# Mutations in a helical minibinder against a Flavobacterium DUF3997 protein

A phenylalanine in a loop marked one side of the site examined on the DUF3997 domain-containing protein from Flavobacterium. The rest comprised neighbouring loop residues and helical surfaces bearing both hydrophobic and charged side chains. The binder was a 91-residue helical miniprotein.

Target sequence, possibly a single domain of the protein: MFISFVSCDPYDNRLTIINRTNLSLVISDRLWSKDTSIYNNKIAIDNFEFYEYQVLPYSSKKITTSGSWDRGFKNDTLVILIYNKEAILKKRVEKPSENYDIEQIIYVSRNYIKKNDWKINVNPKKTSKIVRL

Starting binder sequence: MSPFLRELDRLAQQLGYGIKAAQAKGFKDFADMHRAFREVFDKVVDSSPKLKKNKEKVMKGFDEIMDEAERKGLSMNELFQKLFLLMAKYL

Here is the predicted structure of the unmutated complex.
């Protein structure tokens, strides 16, 4: 009997974002780390990797992270940040020293994401930008 | 999205991919990096009628930004933001 060895893929592409809005979205997973560079985001927006986190209107995309998405769970909750791409571009031109505005904050439980095959629907924002799944 | 922001976004994406590809090849020194990034930026400028209309001024601005990057040790993110704003200025 071979013991199945665990192969650590240096990248994890399980997460699928399904964009159900008319906005181009930019996806980030850094809010729960409290890394303020996400909010004042020369790195997040100037960095080639953040252009890879775009999801076009009414489209789906697998979002890849280095290592494993499992390392991002805290108290069985993963935090996904949703940005409006147009708002980011405007902020970079007009007020480059200011933080970007977050369109939505999605708190997704480990149970929900496993039950839903690692798919997250992003719907048009209601009055609150917080979404709990 | 406005035509201005749409064009700027397209050019920034083209620039970002081109710079990443150039970095993957490596550089001997800063002058080598400057030449490699200049080839990338030149193609980005040529892909835009508006930037191309002012190509001499835009390419002079590029060289000045690269000289500043060498002198001050700008990070790649700082460099990219300056090039982003340079393109925005001439669109």
């Amino acid at each position: 009997m071979f013991i199945s060895f665990v192969s650590c893929d240096p990248y994890d592409n399980r997460l699928t974002i399904i964009n159900r809005t008319n906005l181009s979205l930019v996806i980030s997973d850094r809010l729960w780390s409290k890394d303020t560079s996400i909010y004042n985001n020369k790195i997040a927006i100037d960095n080639f990797e953040f252009y890879e986190y775009q999801v076009l209107p009414y489209s789906s995309k697998k979002i890849t992270t280095s290592g494993s998405w499992d390392r991002g769970f805290k108290n069985d909750t993963l935090v996904i940040l949703i940005y409006n791409k147009e708002a980011i571009l405007k902020k970079r031109v007009e007020k480059p020293s200011e933080n970007y505005d977050i369109e939505q904050i999605i708190y997704v439980s480990r149970n929900y994401i496993k039950k839903n095959d690692w798919k997250i629907n992003v719907n048009p924002k209601k009055t609150s930008k917080i979404v709990r799944l | 999205m406005s035509p201005f922001l749409r064009e700027l976004d397209r050019l920034a994406q083209q620039l970002g991919y081109g710079i990443k590809a150039a970095q993957a090849k490596g550089f001997k020194d800063f002058a080598d990096m400057h030449r490699a990034f200049r080839e990338v930026f030149d193609k980005v400028v040529d892909s835009s009628p508006k930037l191309k209309k002012n190509k001499e001024k835009v390419m002079k601005g590029f060289d000045e930004i690269m000289d500043e990057a060498e002198r001050k040790g700008l990070s790649m993110n700082e460099l990219f933001q300056k090039l982003f704003l340079l393109m925005a200025k001439y669109l």

All structures and binding effects here were computed, and experiments might give different results.

At the start, the binder's Met1, Phe4, Leu5, Asp9 and Phe84 lay against the target helix spanning Lys85 to Val93, while its Tyr17 and Lys20 met the target's loop residue Phe48. Each new design was made from, and compared with, the best so far, called the working design. All mutations were in the binder.

## Tyrosine 17 to methionine and phenylalanine 84 to methionine

Tyr17, in the first helix, touched the target's Phe48, and Phe84, in the fourth, rested on its Leu89, Arg92 and Val93. Replacing both reduced predicted binding. Met17 made no lasting contact, and Met84 reached only Arg92. Flexible chains probably covered less surface than the rings had, although this design could not separate the two effects.

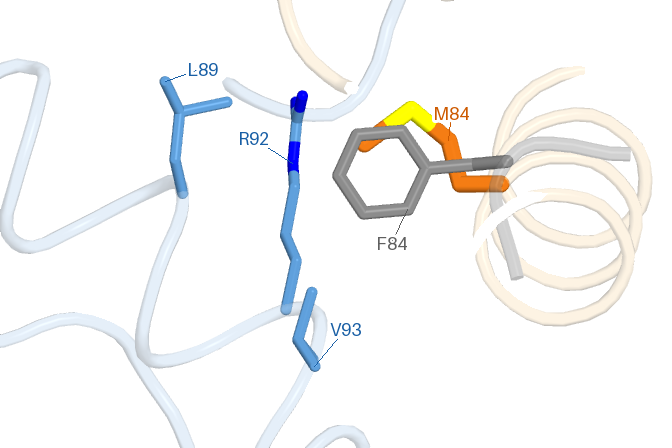
Phenylalanine 84 to methionine near the target's Leu89, Arg92 and Val93, with the old side chain gray, the new one orange and target residues blue. Each close-up shows one of several predicted models, with close polar atoms joined by dashes; a bond that most other predictions lack is treated as absent in the text.

## Alanine 69 to lysine

Ala69 sat in the third helix, without steady target contact. Lysine there was predicted to improve binding, and this became the working design. Lys69 also stayed clear of the target, so the contacts did not explain the gain.

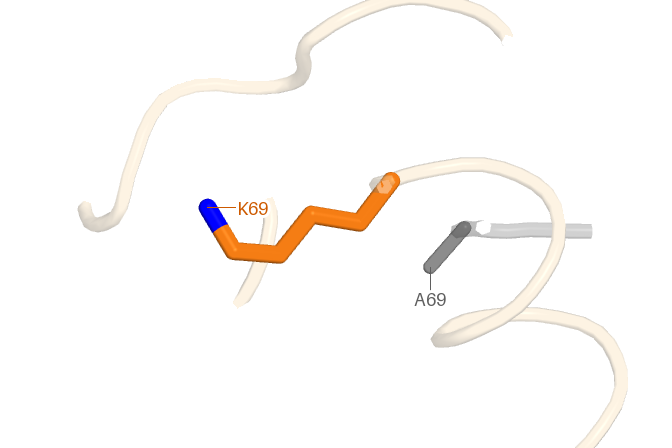
Alanine 69 to lysine, with no target residue close enough to draw.

## Leucine 5 to isoleucine and phenylalanine 84 to leucine

Leu5, in the first helix, lay against the target's Leu89 and Lys90, sharing Leu89 with the binder's Phe84. Together, the mutations were expected to reduce affinity greatly. Ile5 kept only Lys90, and Leu84 only Arg92. The binder's Met1 also left Leu89, and its Asp9 lost contact with the target's Tyr51. Both replacements were hydrophobic, which suggested that this patch required a particular shape as well.

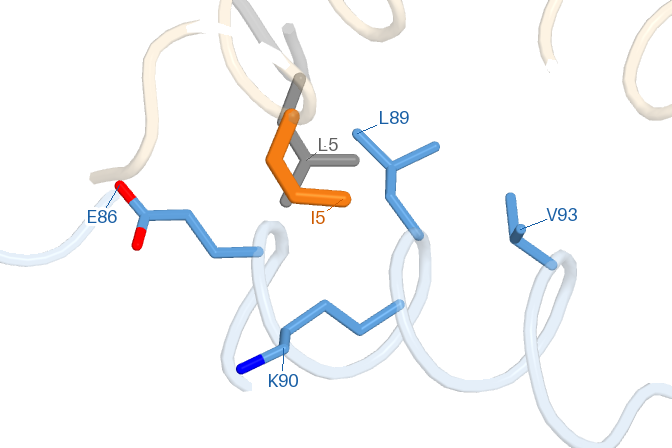
Leucine 5 to isoleucine near the target's Glu86, Leu89, Lys90 and Val93.

## Leucine 5 to alanine

This mutation shortened the side chain that met the target's Leu89 and Lys90. Predicted binding fell sharply, and the binder could no longer be placed reliably. A methyl group probably could not span the distance that leucine had filled.

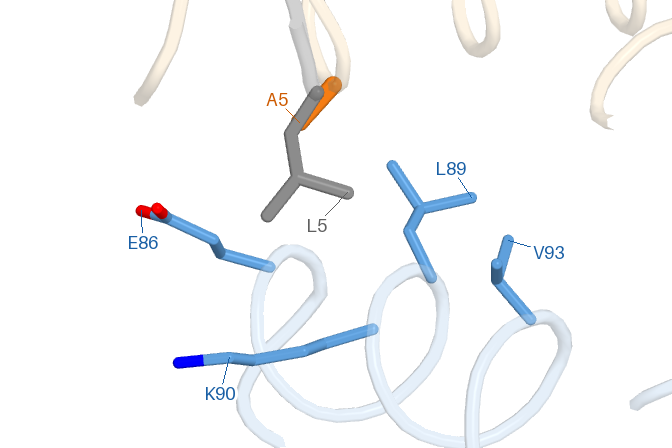
Leucine 5 to alanine near the target's Glu86, Leu89, Lys90 and Val93.

## Alanine 12 to proline

Ala12, within the first helix, only grazed the target's Tyr51. Proline was predicted to impair binding severely. It made faint contact with the target's Asn47 and Tyr51, but proline lacks a backbone amide hydrogen and probably distorted a helix that carried much of the interface.

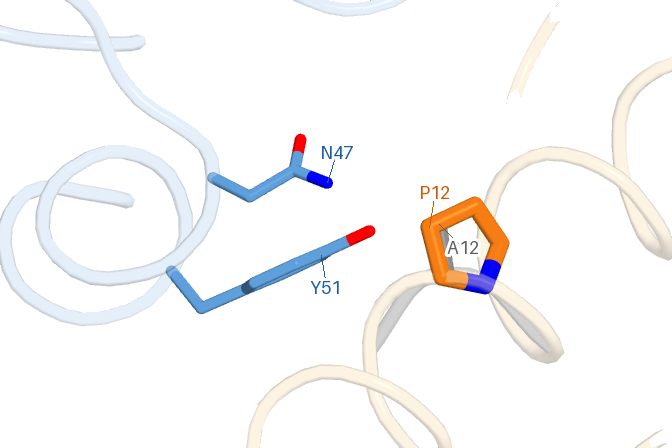
Alanine 12 to proline near the target's Asn47 and Tyr51.

## Phenylalanine 80 to tyrosine and glutamine 81 to methionine

In the fourth helix, Phe80 leaned on the target's Asn47 and Phe48, while Gln81 hydrogen-bonded to the backbone of its Arg92. Predicted binding improved, and both mutations entered the working design. Tyr80 kept the same partners, and Met81 traded the hydrogen bond for packing against the target's Asp46 and Arg92. The hydroxyl may have suited the partly polar loop, or methionine may have filled space better; neither was tested alone.

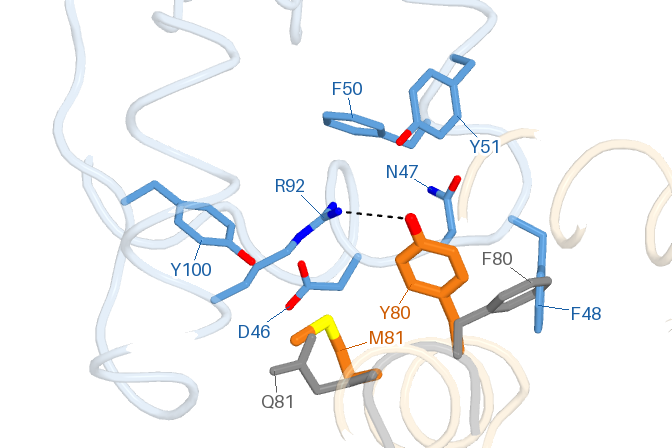
Phenylalanine 80 to tyrosine and glutamine 81 to methionine among the target's Asp46, Asn47, Phe48, Tyr51 and Arg92.

## Lysine 25 to arginine and glutamate 56 to aspartate

Neither Lys25, in the first helix, nor Glu56, in the third, engaged the target. Predicted binding was essentially unchanged, and the pair was not kept. The replacements preserved both charges and likewise stayed off the interface.

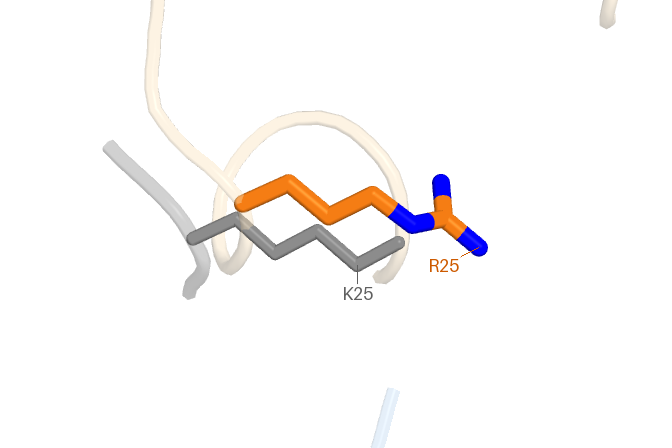
Lysine 25 to arginine, with no target residue within drawing range.

## Phenylalanine 84 to aspartate and leucine 85 to valine

Phe84 covered the target's Leu89, Arg92 and Val93, and the adjacent Leu85 touched its loop residue Pro96. A large loss of affinity was predicted, with no dependable binding arrangement. A short, charged side chain was probably a poor match for Leu89 and Val93, despite the nearby arginine. Valine, shorter and less suited to helices than leucine, may have contributed.

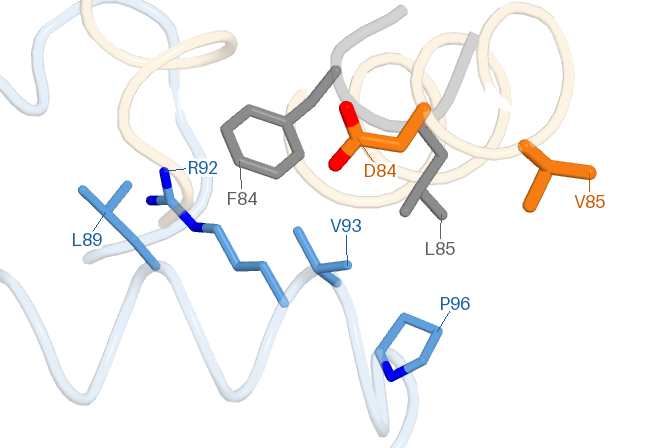
Phenylalanine 84 to aspartate and leucine 85 to valine, overlaid on the earlier pose near the target's Leu89, Arg92, Val93 and Pro96.

## Lysine 53 to alanine

Lys53 belonged to the third helix and had no persistent target partner. Its replacement left predicted binding about the same and was not retained. Ala53 made no steady contact either, suggesting that this charge mattered little.

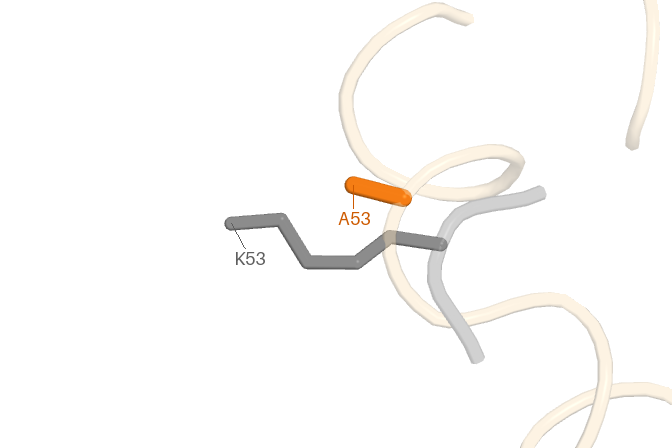
Lysine 53 to alanine, with no target residue near enough to show.

## Asparagine 77 to leucine

Asn77, in the fourth helix, hydrogen-bonded to the backbone of the target's Ile43 and nestled against its Asp46 and Asn47. Leucine was expected to reduce affinity substantially, and the position of the binder became uncertain. Although similar in size, leucine has no side-chain hydrogen-bonding groups and probably left polar atoms in the loop unsatisfied.

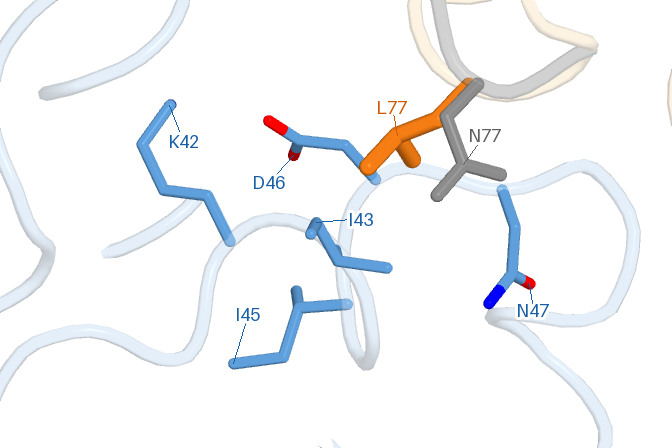
Asparagine 77 to leucine, superimposed on the earlier pose near the target's Ile43, Asp46 and Asn47.

## Phenylalanine 84 to methionine

The ring lying on the target's Leu89, Arg92 and Val93 was now replaced alone. Predicted binding was reduced. Met84 held only Arg92, the binder shifted, and its Met81 lost the target's Asp46. As with leucine earlier, contact with Leu89 and Val93 disappeared, suggesting that a broad ring was needed to span all three residues.

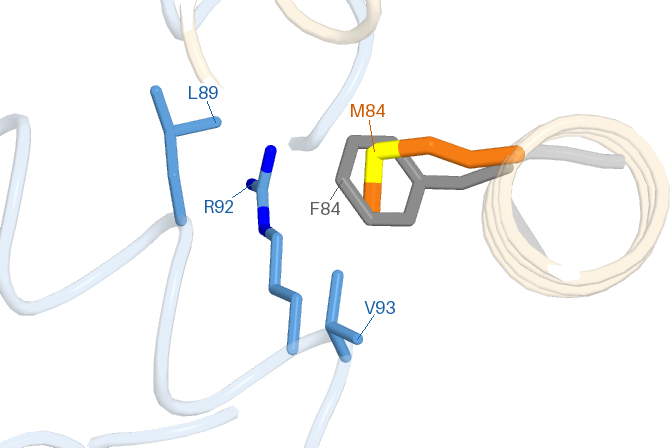
Phenylalanine 84 to methionine beside the target's Leu89, Arg92 and Val93.

## Isoleucine 19 to leucine and phenylalanine 37 to leucine

Ile19, in the first helix, touched the target's Phe48, whereas Phe37, in the second, had no steady target contact. The pair was expected to enhance affinity and was carried into the working design. Leu19 stayed on Phe48, and Leu37 remained off the interface. The binder's Lys20 gained packing against the target's Phe48 and Glu49, plus a salt bridge to Glu49. Either mutation may have settled the first helix more favorably against the loop.

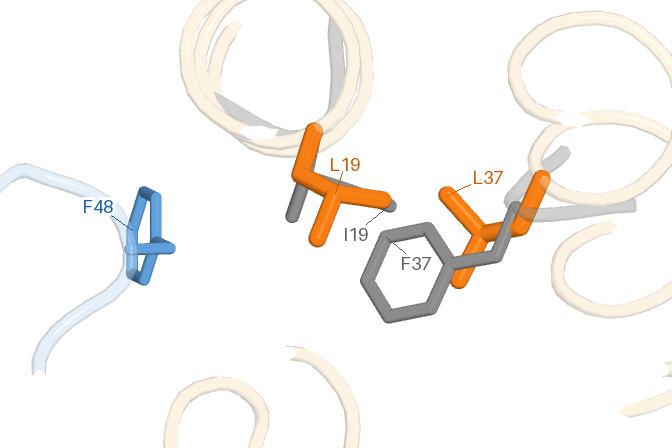
Isoleucine 19 to leucine and phenylalanine 37 to leucine, with the target's Phe48.

## Glycine 16 to arginine and glutamine 23 to leucine

Both first-helix residues faced the target's Phe48, which Gly16 brushed and Gln23 packed against. The mutations were predicted to impair binding. Leu23 retained Phe48, and Arg16 formed salt bridges with the target's Glu49 and Glu52, hydrogen-bonded to the Phe48 backbone and touched Tyr51. However, the binder's Ala12, Lys20 and Met76 lost packing against Tyr51, Glu49 and Phe48, respectively. The bulky arginine may have displaced its neighbours, though a cost from Leu23 could not be excluded.

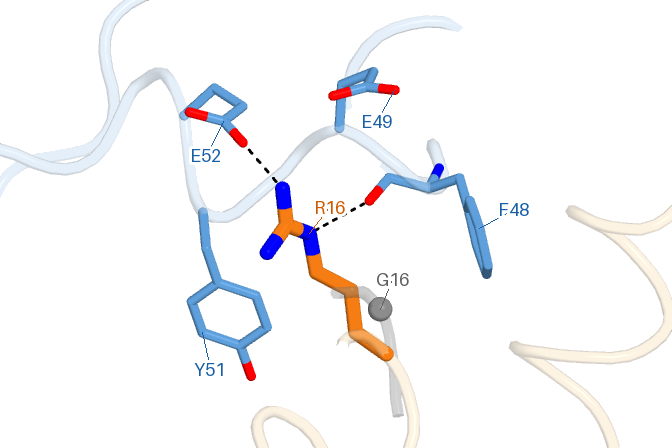
Glycine 16 to arginine near the target's Phe48, Glu49, Tyr51 and Glu52.

## Phenylalanine 4 to histidine and aspartate 9 to arginine

Phe4, early in the first helix, rested on the target's Val93. Asp9 hydrogen-bonded to the target's Tyr51, formed a salt bridge with its Lys85 and touched its Leu89. Predicted binding was greatly reduced, and no well-defined complex emerged. Arginine probably brought positive charge up against Lys85, while histidine offered Val93 a more polar partner; their separate effects were unresolved.

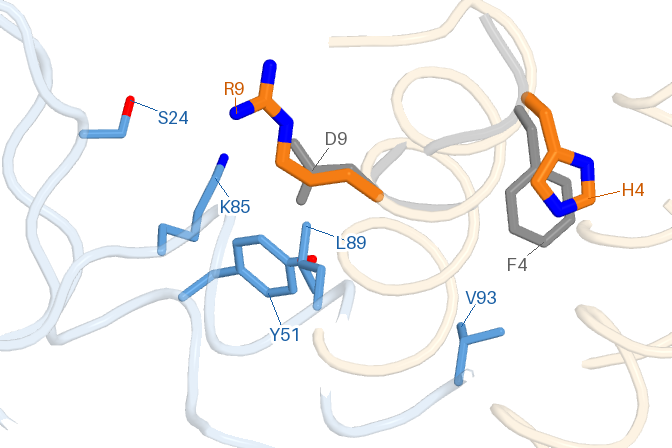
Aspartate 9 to arginine and phenylalanine 4 to histidine, laid over the earlier pose near the target's Tyr51, Lys85, Leu89 and Val93.

## Methionine 76 to leucine and methionine 81 to asparagine

In the fourth helix, Met76 contacted the target's Phe48, and Met81 its Asp46 and Arg92. Little change in affinity was predicted, so the methionines stayed. Leu76 preserved the Phe48 contact. Asn81 gave up Arg92 but packed against Asp46 and hydrogen-bonded to its backbone, possibly an even exchange.

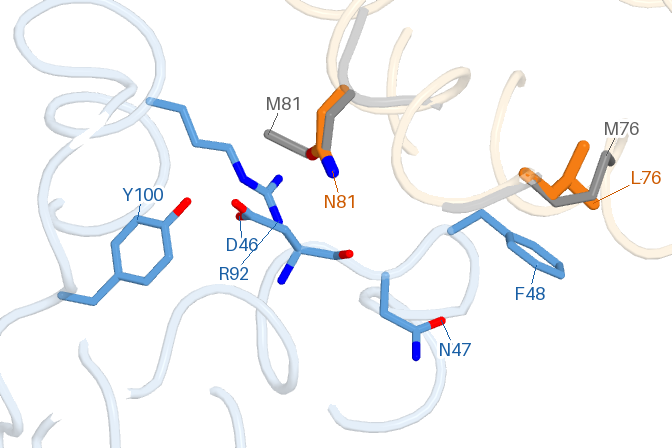
Methionine 81 to asparagine and methionine 76 to leucine near the target's Asp46, Asn47, Phe48, Arg92 and Tyr100.

## Tyrosine 17 to histidine and lysine 20 to arginine

Tyr17 by now only skimmed the target's Tyr51 and Glu52, while Lys20 lay on its Phe48 and Glu49 and formed salt bridges with Glu49 and Glu52. Predicted binding was virtually unchanged, and neither mutation was adopted. His17 made no stable contact. Arg20 maintained lysine's interactions and added packing against Glu52, suggesting that either long, positive side chain could serve.

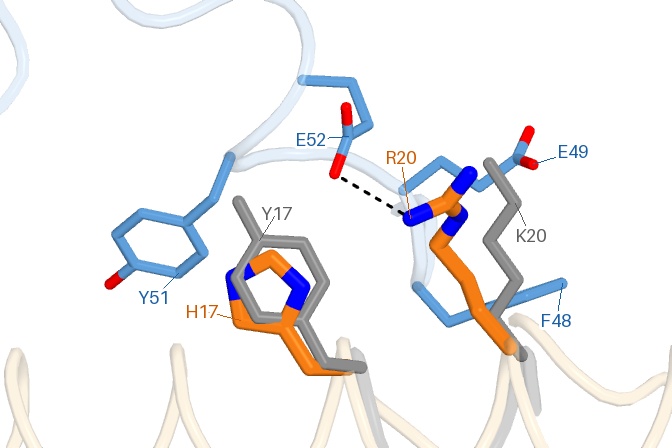
Lysine 20 to arginine and tyrosine 17 to histidine near the target's Phe48, Glu49, Tyr51 and Glu52.

## Leucine 8 to valine and aspartate 9 to phenylalanine

Leu8, in the first helix, made marginal contact with the target's Val93, while Asp9 engaged its Tyr51, Lys85 and Leu89. This pair was predicted to weaken binding drastically, leaving the binder without a credible placement. Phenylalanine could not reproduce the salt bridge or side-chain hydrogen bonding of aspartate. That loss was a plausible cause, although Val8 may also have disturbed the helix.

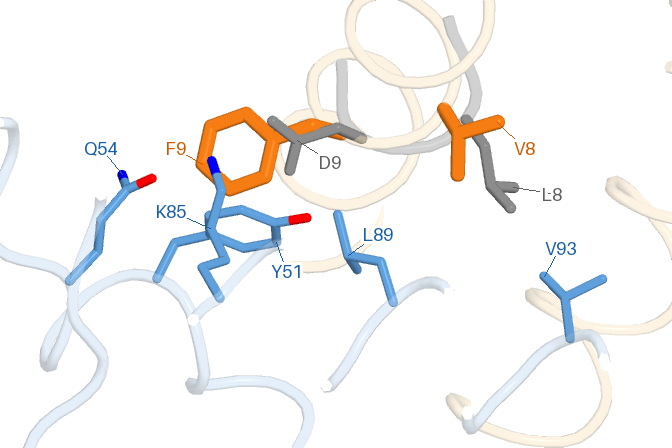
Aspartate 9 to phenylalanine and leucine 8 to valine, mapped onto the earlier pose near the target's Tyr51, Lys85, Leu89 and Val93.

## Leucine 19 to lysine

Leu19 lay against the ring of the target's Phe48. With lysine, predicted binding dropped steeply and the complex could not be modelled with confidence. Since isoleucine and leucine had both fitted here, the position probably required a hydrophobic side chain and could not accommodate a charge.

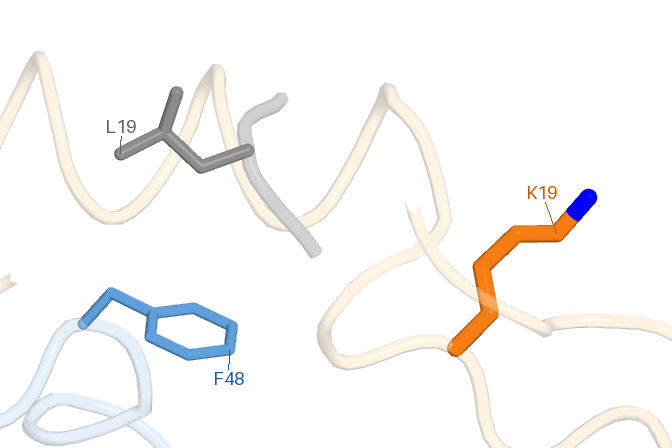
Leucine 19 to lysine, placed on the earlier pose beside the target's Phe48.

## The final design and what the target favored

The best design combined isoleucine 19 to leucine, phenylalanine 37 to leucine, alanine 69 to lysine, phenylalanine 80 to tyrosine and glutamine 81 to methionine. Its predicted binding was greatly improved over the start, and its interface was modelled with confidence.

Final binder sequence: MSPFLRELDRLAQQLGYGLKAAQAKGFKDFADMHRALREVFDKVVDSSPKLKKNKEKVMKGFDEIMDEKERKGLSMNELYMKLFLLMAKYL

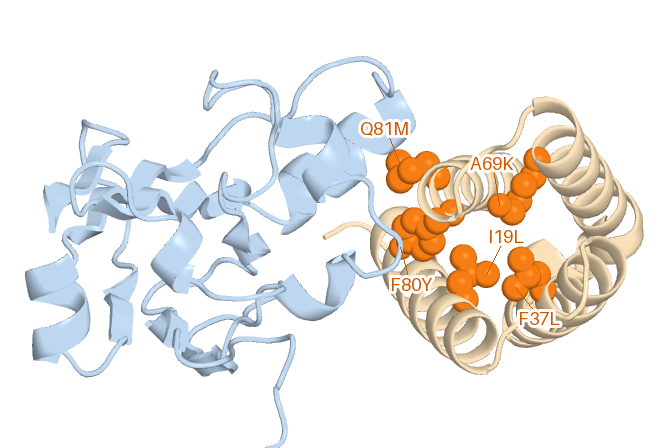
The final complex, with the target pale blue, the binder pale orange and side chains that differ from the start as orange spheres.

The predictions favored close hydrophobic packing in two regions. Along the target's Leu89, Lys90 and Val93, they favored leucine at binder position 5 and an aromatic ring at 84, supported by Met1 and Phe4. Around the target's Phe48, they favored an aliphatic residue at binder position 19, accompanied by Gln23, Tyr80 and methionine or leucine at 76.

Polar partners completed the modelled interface. The binder's Asp9 paired with the target's Tyr51 and Lys85, although it was only ever mutated alongside another residue. Lysine or arginine at binder position 20 matched the target's Glu49 and Glu52. The binder's Asn77 hydrogen-bonded to the target's loop backbone, at Phe48 in the final design, while position 81 accepted either packing or hydrogen bonding.

The predictions argued against shortening the binder's Leu5, removing its ring at 84, or placing proline at 12, a charge at 19 or leucine at 77. With less certainty, they also disfavored losing the negative charge at 9 and adding bulk at 16, where new salt bridges came with a loss of existing packing.